Side-chain swaps in a minibinder against an Alkalihalobacillus phosphatase

The target is a phosphatase from Alkalihalobacillus, or possibly one domain of it.

Target sequence: MSKTHILFICTGNTCRSPLAEILLKEKAGSQFDVQSAGIYAFPGSPASAGTTEVLEKRNLKADEHLSQALTLDLVDWADVVLTMTESHRQQLISQYPEHEIKTYSLTSFVEEVGDISDPFGGPVEVYEQTAQQLEYLLHKLIKKLT

Starting binder: GEEGLSEEEKRREKFYALIELANSMLDEILDVKYKGNDPDGEKRREAIRRMLEVLEEALEAFEELPLSEFEEYVKREAREYKRFVRELMRR

A model of the two together, with the target as the first chain:
């Protein structure tokens, strides 16, 4: 089976969605092609310091990440679009209603509740909690899609 | 101290820090819309006003700096981002 195309979405593509992208590439890059974008991303921003730090603790690098805005080409490329929150999902569907059927919040897609909260403004421990939450959800994602 | 960063370096750092803050504020604005504890829209409008002030301050930090071609693109995108946020007020 060819690789499944996964697109992770948050608002700015500097905190949560690049973290999800890099973690999934590490865990299952042989099975998935992975990108991330922001619904209202300011293009060209590096990953946040907190995201970079929690990835470095895992011996992963974020230094090549630059934020990108969500585009129709990215949504078309994706087999599944996975948002960090339900609010992100609703905003995406508002922009691209024809892609509603492939767009889910990550938590609901793997039959969990809640949202992946924005760690911005918190200490590194909050980013670490976010990374651990993502690792749990991505484990379930991999099992669901493989 | 002041010897650690030039005035230009401080302004570039300020720009990106304010953009990151603006992204976080937009995330809050989206959550208020869908979580619905804002019966007259006043919390949403205030959040938008604050975000517009942050974006204006970010653009001011880049004002009159010698910008690279990539930074000129980034500045144009920040102006478009501010225009988009202003349109949210009309909704």
């Amino acid at each position: 089976m060819s690789k499944t195309h996964i697109l992770f979405i948050c608002t700015g593509n500097t905190c949560r969605s690049p973290l999800a992208e890099i973690l999934l590439k590490e865990k299952a890059g042989s099975q998935f092609d992975v990108q991330s974008a922001g619904i209202y991303a300011f293009p060209g921003s590096p990953a946040s310091a907190g995201t970079t730090e929690v990835l470095e603790k895992r011996n992963l690098k974020a230094d090549e990440h630059l934020s990108q805005a969500l585009t129709l080409d990215l949504v078309d490329w994706a087999d599944v679009v996975l948002t960090m929150t339900e609010s992100h999902r609703q905003q995406l569907i508002s922009q691209y209603p024809e892609h509603e059927i492939k767009t889910y919040s990550l938590t609901s897609f793997v039959e969990e509740v809640g949202d992946i909260s924005d760690p911005f403004g918190g200490p590194v421990e909050v980013y670490e909690q976010t990374a651990q939450q993502l690792e749990y959800l991505l484990h379930k994602l991999i099992k669901k899609l493989t | 101290g002041e010897e650690g960063l030039s005035e230009e370096e401080k302004r570039r750092e300020k720009f990106y820090a304010l953009i990151e803050l603006a992204n976080s504020m937009l995330d809050e604005i989206l959550d208020v819309k869908y979580k619905g504890n804002d019966p007259d829209g006043e919390k949403r409008r205030e959040a938008i006003r604050r975000m517009l002030e942050v974006l204006e301050e970010a653009l001011e930090a880049f004002e009159e700096l010698p910008l690279s071609e990539f930074e000129e693109y980034v500045k144009r995108e920040a102006r478009e981002y501010k225009r988009f946020v202003r349109e949210l007020m009309r909704r």

Every structure and binding effect described here is computed, and none has been measured.

1. Q: Binder I19, in helix 1, has no known partner, because the starting design cannot be placed reliably on the target. What does I19S do? A: The prediction stays about level. Trading a branched hydrocarbon for a small hydroxyl group leaves the placement just as uncertain, so the starting design remains the current lead.

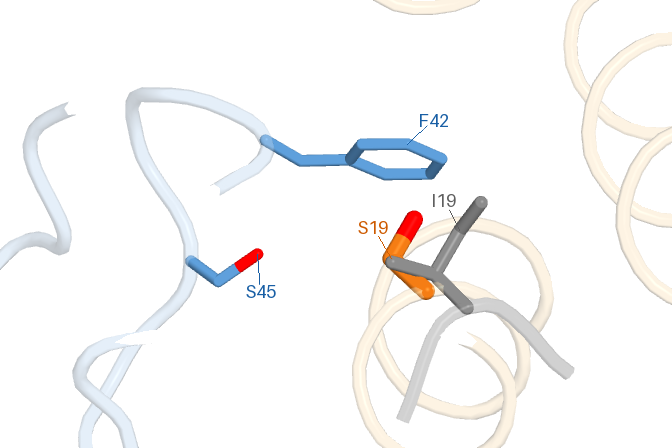
I19S near target F42 and S45, with the old side chain gray, the new one orange and target residues blue. Dashes in these pictures mark polar contacts in a single prediction; the text follows the consensus of the predictions, so the two can differ.

2. Q: Binder D27, also in helix 1, likewise has no contacts that can be trusted. What if D27N removes its charge but keeps its shape? A: This mutant comes out behind in the prediction and is dropped. Its position on the target is unsettled too. Since an amide replaces a carboxylate of similar size, the negative charge may matter.

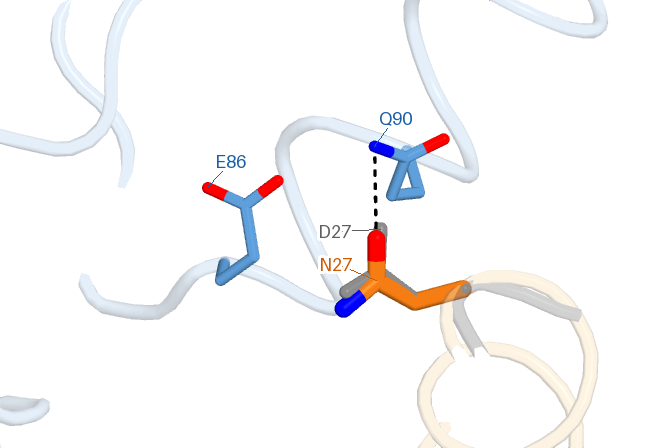
D27N with target E86 and Q90, the old binder laid onto the new pose.

3. Q: Suppose the same aspartate, its partners still unknown, becomes an aromatic ring. How does D27F fare? A: It falls behind the starting design in the prediction, with no dependable binding mode. Phenylalanine offers surface to bury but gives up both charge and side-chain hydrogen bonding, which may be a poor exchange here.

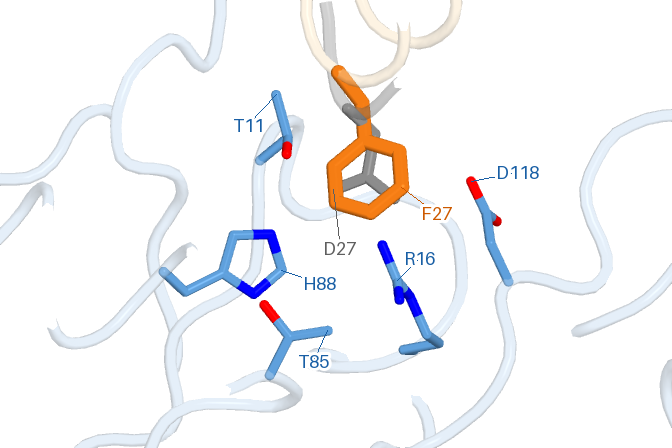
D27F with target T11, R16, T85, H88 and D118.

4. Q: Binder E20 is another helix 1 acid with no assignable contacts. What follows from E20V? A: The prediction puts the mutant behind, and it is set aside. No reliable interface emerges to explain this. Valine is shorter, nonpolar and less suited to a helix, and any of these could contribute.

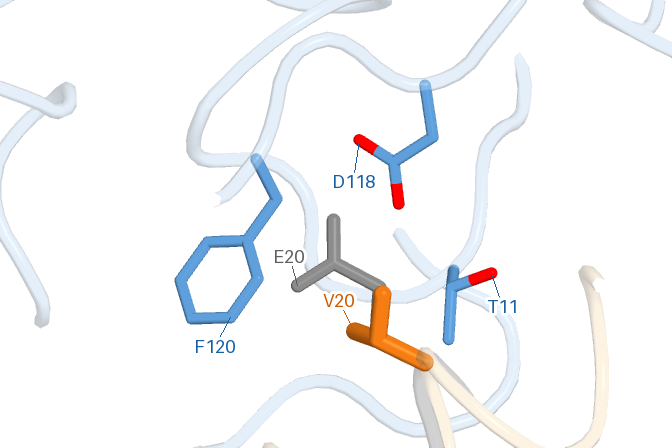
E20V with target T11, D118 and F120, the old binder laid onto the new pose.

5. Q: Leucine is longer than valine and favors helices. With E20's partners still undefined, what does E20L do? A: It too comes out behind in the prediction, without a settled placement. Helix preference alone is therefore an unlikely explanation. Both swaps remove the carboxylate, which suggests that this is the useful part.

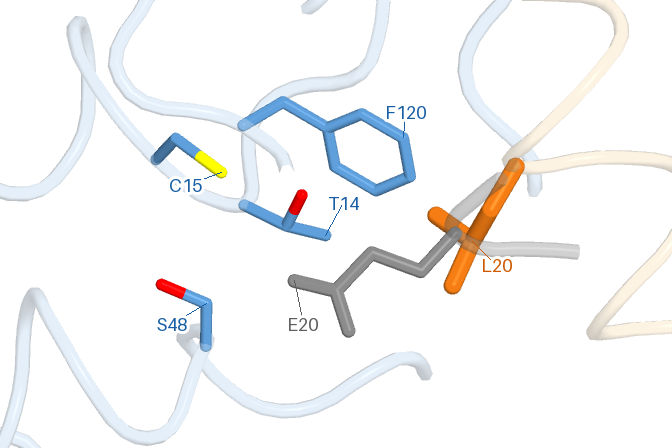
E20L with target T14, C15, S48 and F120.

6. Q: Further along helix 1, binder D31 has no established contacts either. How does the bulkier D31Y compare? A: The starting design stays ahead of it in the prediction. Tyrosine may be too large for the spot, but the mutant's docking is too uncertain to show that.

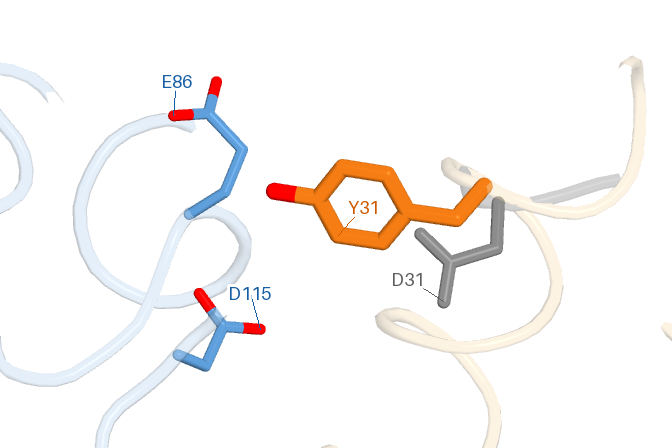
D31Y with target E86 and D115, the old binder laid onto the new pose.

7. Q: Back at binder D27, still without known partners, what happens when D27K reverses the charge? A: In the prediction, lysine comes out behind. The complex remains ill-defined, though the result fits a preference for an acid at this position.

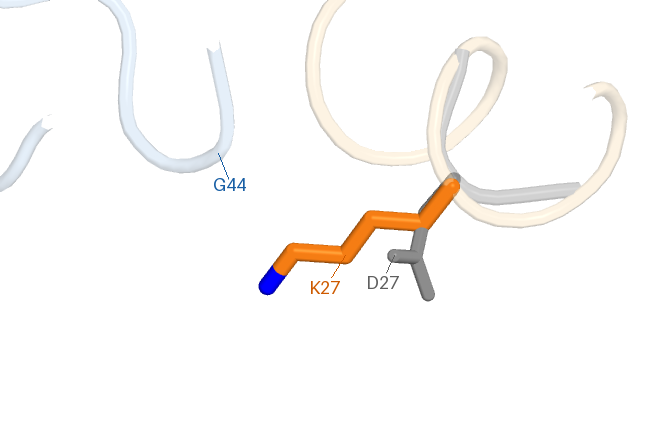
D27K with target G44, the old binder laid onto the new pose.

8. Q: Arginine spreads its positive charge over a flat group rich in hydrogen-bond donors. How does D27R compare with the aspartate, whose contacts remain unresolved? A: It lands behind in the prediction and yields no trustworthy pose. Amide, aromatic and basic replacements all trail aspartate, so the lost negative charge is the simplest shared explanation.

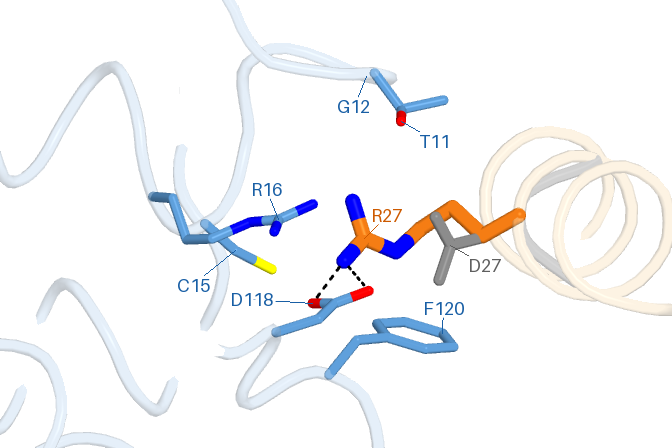
D27R with target T11, G12, C15, R16, D118 and F120, the old binder laid onto the new pose.

9. Q: Binder L52 lies in helix 2, with no identifiable target partner. What comes of L52I, which only moves a branch in the side chain? A: The mutant comes out far ahead in the prediction and becomes the current lead. The binder now has a well-defined place on the target, yet I52 makes no lasting contact with it. The effect is presumably indirect, perhaps through how the binder's helices fit together.

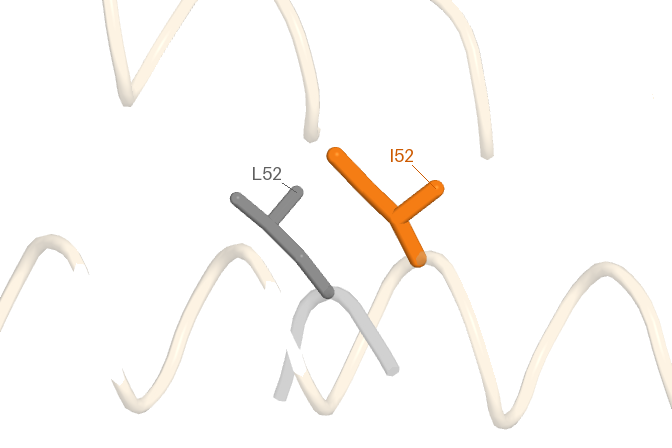
L52I, with no target residue near enough to draw.

10. Q: In the current lead, binder K35 in helix 1 forms a salt bridge with target D115. What does K35R, which keeps the charge, do? A: It drops far behind in the prediction and is discarded. The binder no longer docks reliably, so no new contacts can be assigned. Charge alone seems insufficient, and lysine's slimmer tip may suit this site better.

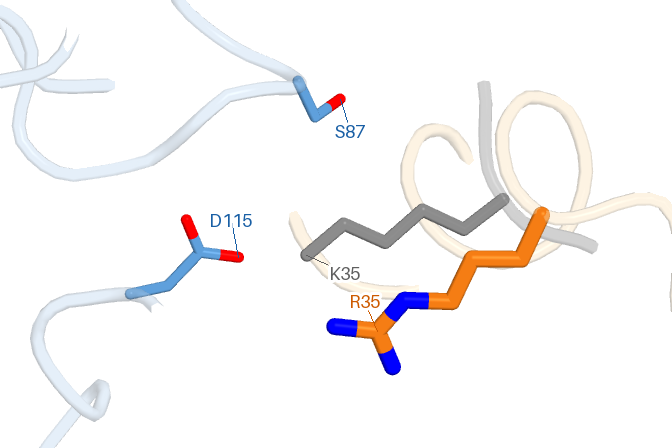
K35R with target S87 and D115.

11. Q: Binder Y16, in helix 1, rests against target loop residues S45 and P46. What happens when Y16F removes its hydroxyl? A: The prediction leaves this mutant far behind, so tyrosine stays. The defined binding mode disappears even though the ring remains. The hydroxyl seems to matter, but Y16 shows no hydrogen bond to the target that would explain why.

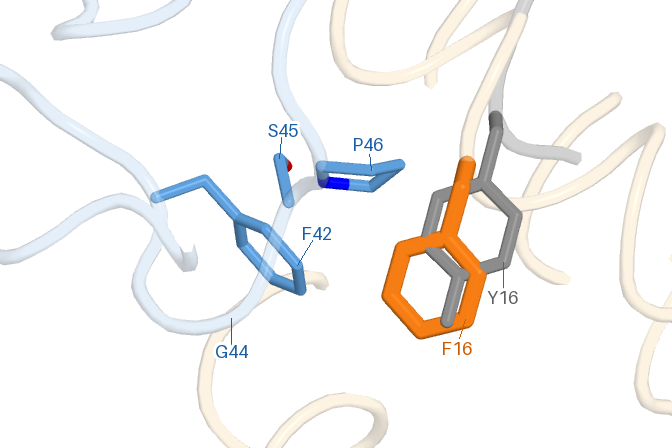
Y16F with target F42, G44, S45 and P46.

12. Q: Binder R76, in helix 3, has no persistent contact with the target. Does reversing its charge with R76E matter? A: The two designs come out about even in the prediction, and the swap is not kept. E76 also stays clear of the target, which probably explains why either charge is tolerated.

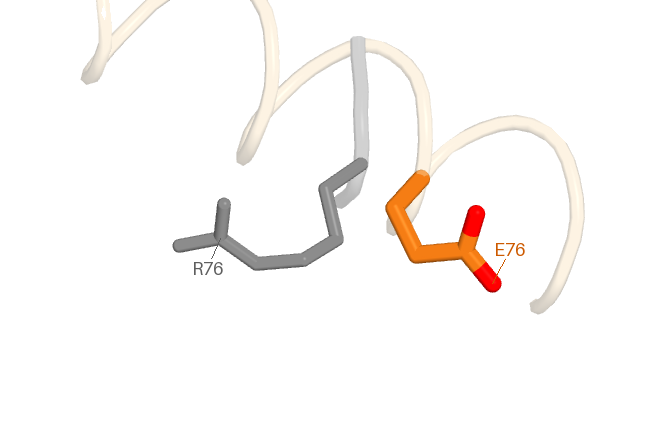
R76E, with no target residue near enough to draw.

13. Q: Binder R44, in helix 2, also lacks a steady target partner. What does the same reversal, R44E, do here? A: This one comes out ahead in the prediction, making L52I+R44E the current lead. E44 gains no partner of its own, but the interface shifts. A backbone hydrogen bond appears between binder Y81 and target Y40, while binder Y16 leaves target S45 and P46, and binder L26 leaves target Y40. The gain may reflect a subtle reseating of the binder, though the contacts do not settle its cause.

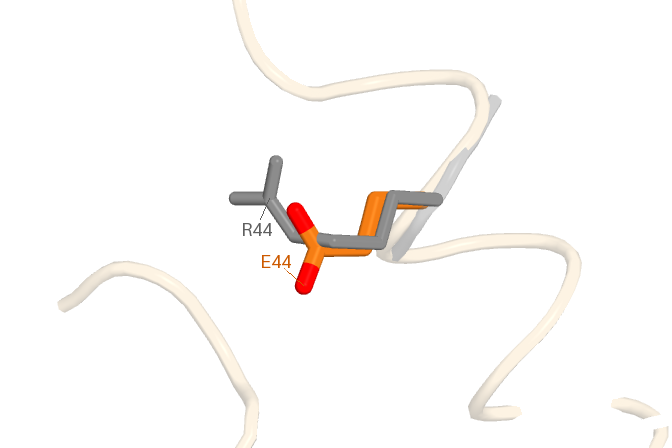
R44E, the old binder laid onto the new pose, with no target residue near enough to draw.

14. Q: Binder A61 is a small helix 2 residue that does not engage the target. What about a long, charged side chain, A61K? A: The prediction places it far ahead, and L52I+R44E+A61K becomes the current lead. K61 itself stays off the target. Binder Y16 returns to target S45 and P46, and binder E20 gains a hydrogen bond to target T14. Meanwhile binder L26, Y73 and V74 lose their packing against target T11, P43 and F42, respectively. The likely reason is an indirect adjustment that seats helix 1 better.

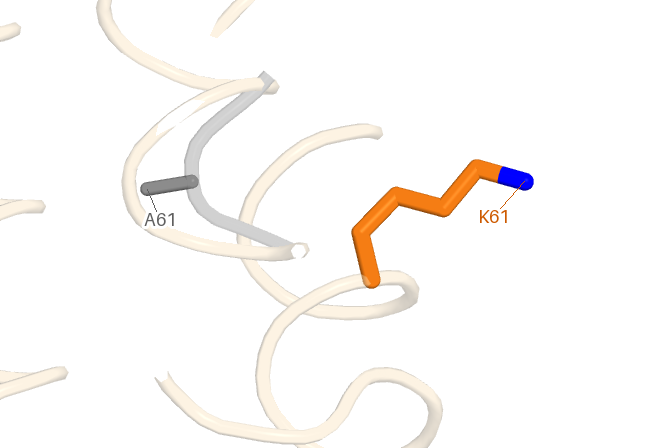
A61K, the old binder laid onto the new pose, with no target residue near enough to draw.

15. Q: In the current lead, binder D31 hydrogen-bonds to target S87. What does D31H do? A: It comes out level in the prediction, and aspartate is retained. H31 keeps the bond to S87 and adds packing against target T85. A hydrogen-bonding partner may be enough here, even without negative charge. The larger tyrosine did fall behind, but in the starting design, so the comparison is loose.

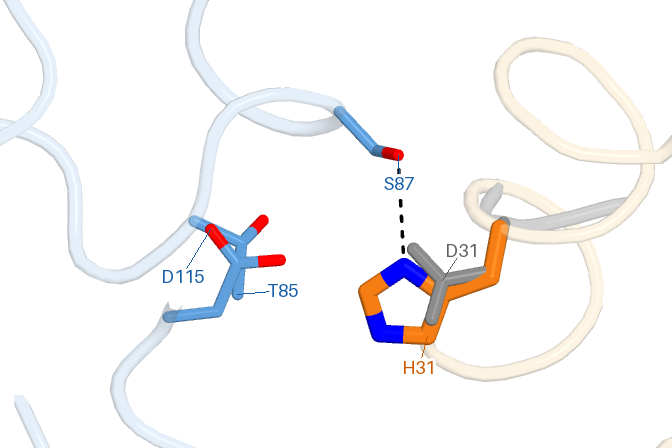
D31H with target T85, S87 and D115.

16. Q: Binder K82, in helix 3, lies against target D118, forms a salt bridge with it, and hydrogen-bonds to the backbone of target D118 and F120. How does K82R fare? A: Neither design pulls ahead in the prediction, so lysine stays. R82 keeps the salt bridge and the bond to the F120 backbone, but loses the packing and backbone bond at D118. The retained interactions seem sufficient, so arginine is tolerated here as it was not at binder position 35.

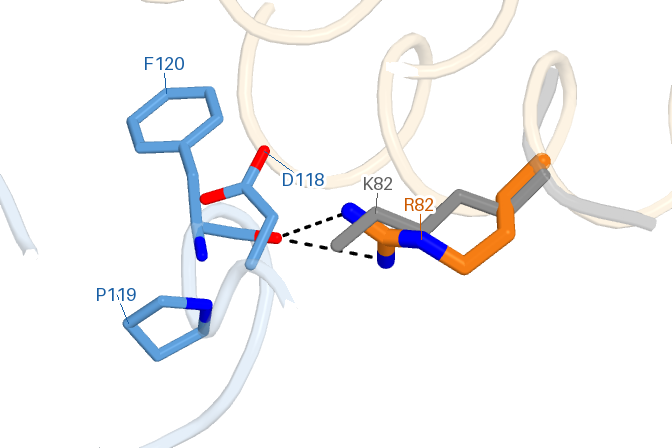
K82R with target D118, P119 and F120.

17. Q: Binder L30, in helix 1, nestles against target Y40 and Q91. What does the more flexible methionine of L30M bring? A: The prediction is essentially unchanged, and the swap is not adopted. M30 keeps both partners and also reaches target T11, I39 and H88, while binder K33 loses its hydrogen bond to target Q91. The wider packing and the lost bond may offset each other.

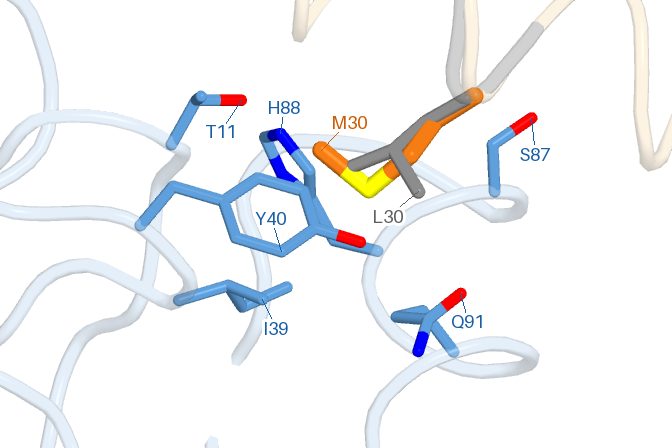
L30M with target T11, I39, Y40, S87, H88 and Q91.

The best design overall is L52I+R44E+A61K, which comes out far ahead of the start in the prediction and has a well-defined modelled interface.

Final binder: GEEGLSEEEKRREKFYALIELANSMLDEILDVKYKGNDPDGEKEREAIRRMIEVLEEALEKFEELPLSEFEEYVKREAREYKRFVRELMRR

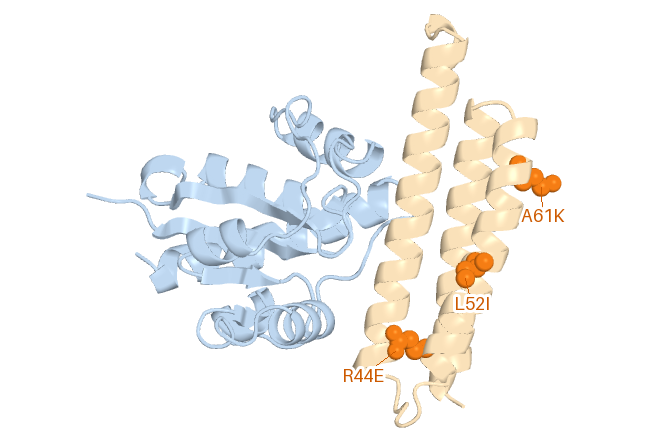
The whole final complex, with the target pale blue, the binder pale orange and the side chains that differ from the start as orange spheres.

What does this target want from a binder? The predictions favor a helix 1 that presents acids at its middle. Binder D27 forms a salt bridge with target R16 and hydrogen-bonds to target T11 and H88, despite the like charge of target D118 nearby. Binder E20 hydrogen-bonds to target T14 and lies against S48 and F120. These contacts plausibly explain why every replacement of either acid fell behind, although those swaps were made before the binder had a clear pose.

Around the acids, the modelled interface uses aromatic and hydrophobic side chains. Binder F15 and I19 cover target F42, binder Y16 meets target S45 and P46, and binder L26 and L30 rest on target Y40. Position 30 accepts leucine or methionine, and position 31 accepts aspartate or histidine as a partner for target S87. Binder K33 and Y34 hydrogen-bond to target Q91, and binder S24 to target D118, though none of these three was varied.

The predictions also favor positive charges facing target D115 and D118, with lysine at binder position 35 and either lysine or arginine at 82. Beside the latter, binder K75, A78 and R79 line the target's F120–G121 loop.

The swaps the predictions most strongly disfavor are the seemingly mild K35R and Y16F, and they also argue against giving up the acid at 20 or 27. They favor keeping I52, E44 and K61 in helix 2, none of which steadily touches the target, and which probably help by shaping how the binder presents its binding face.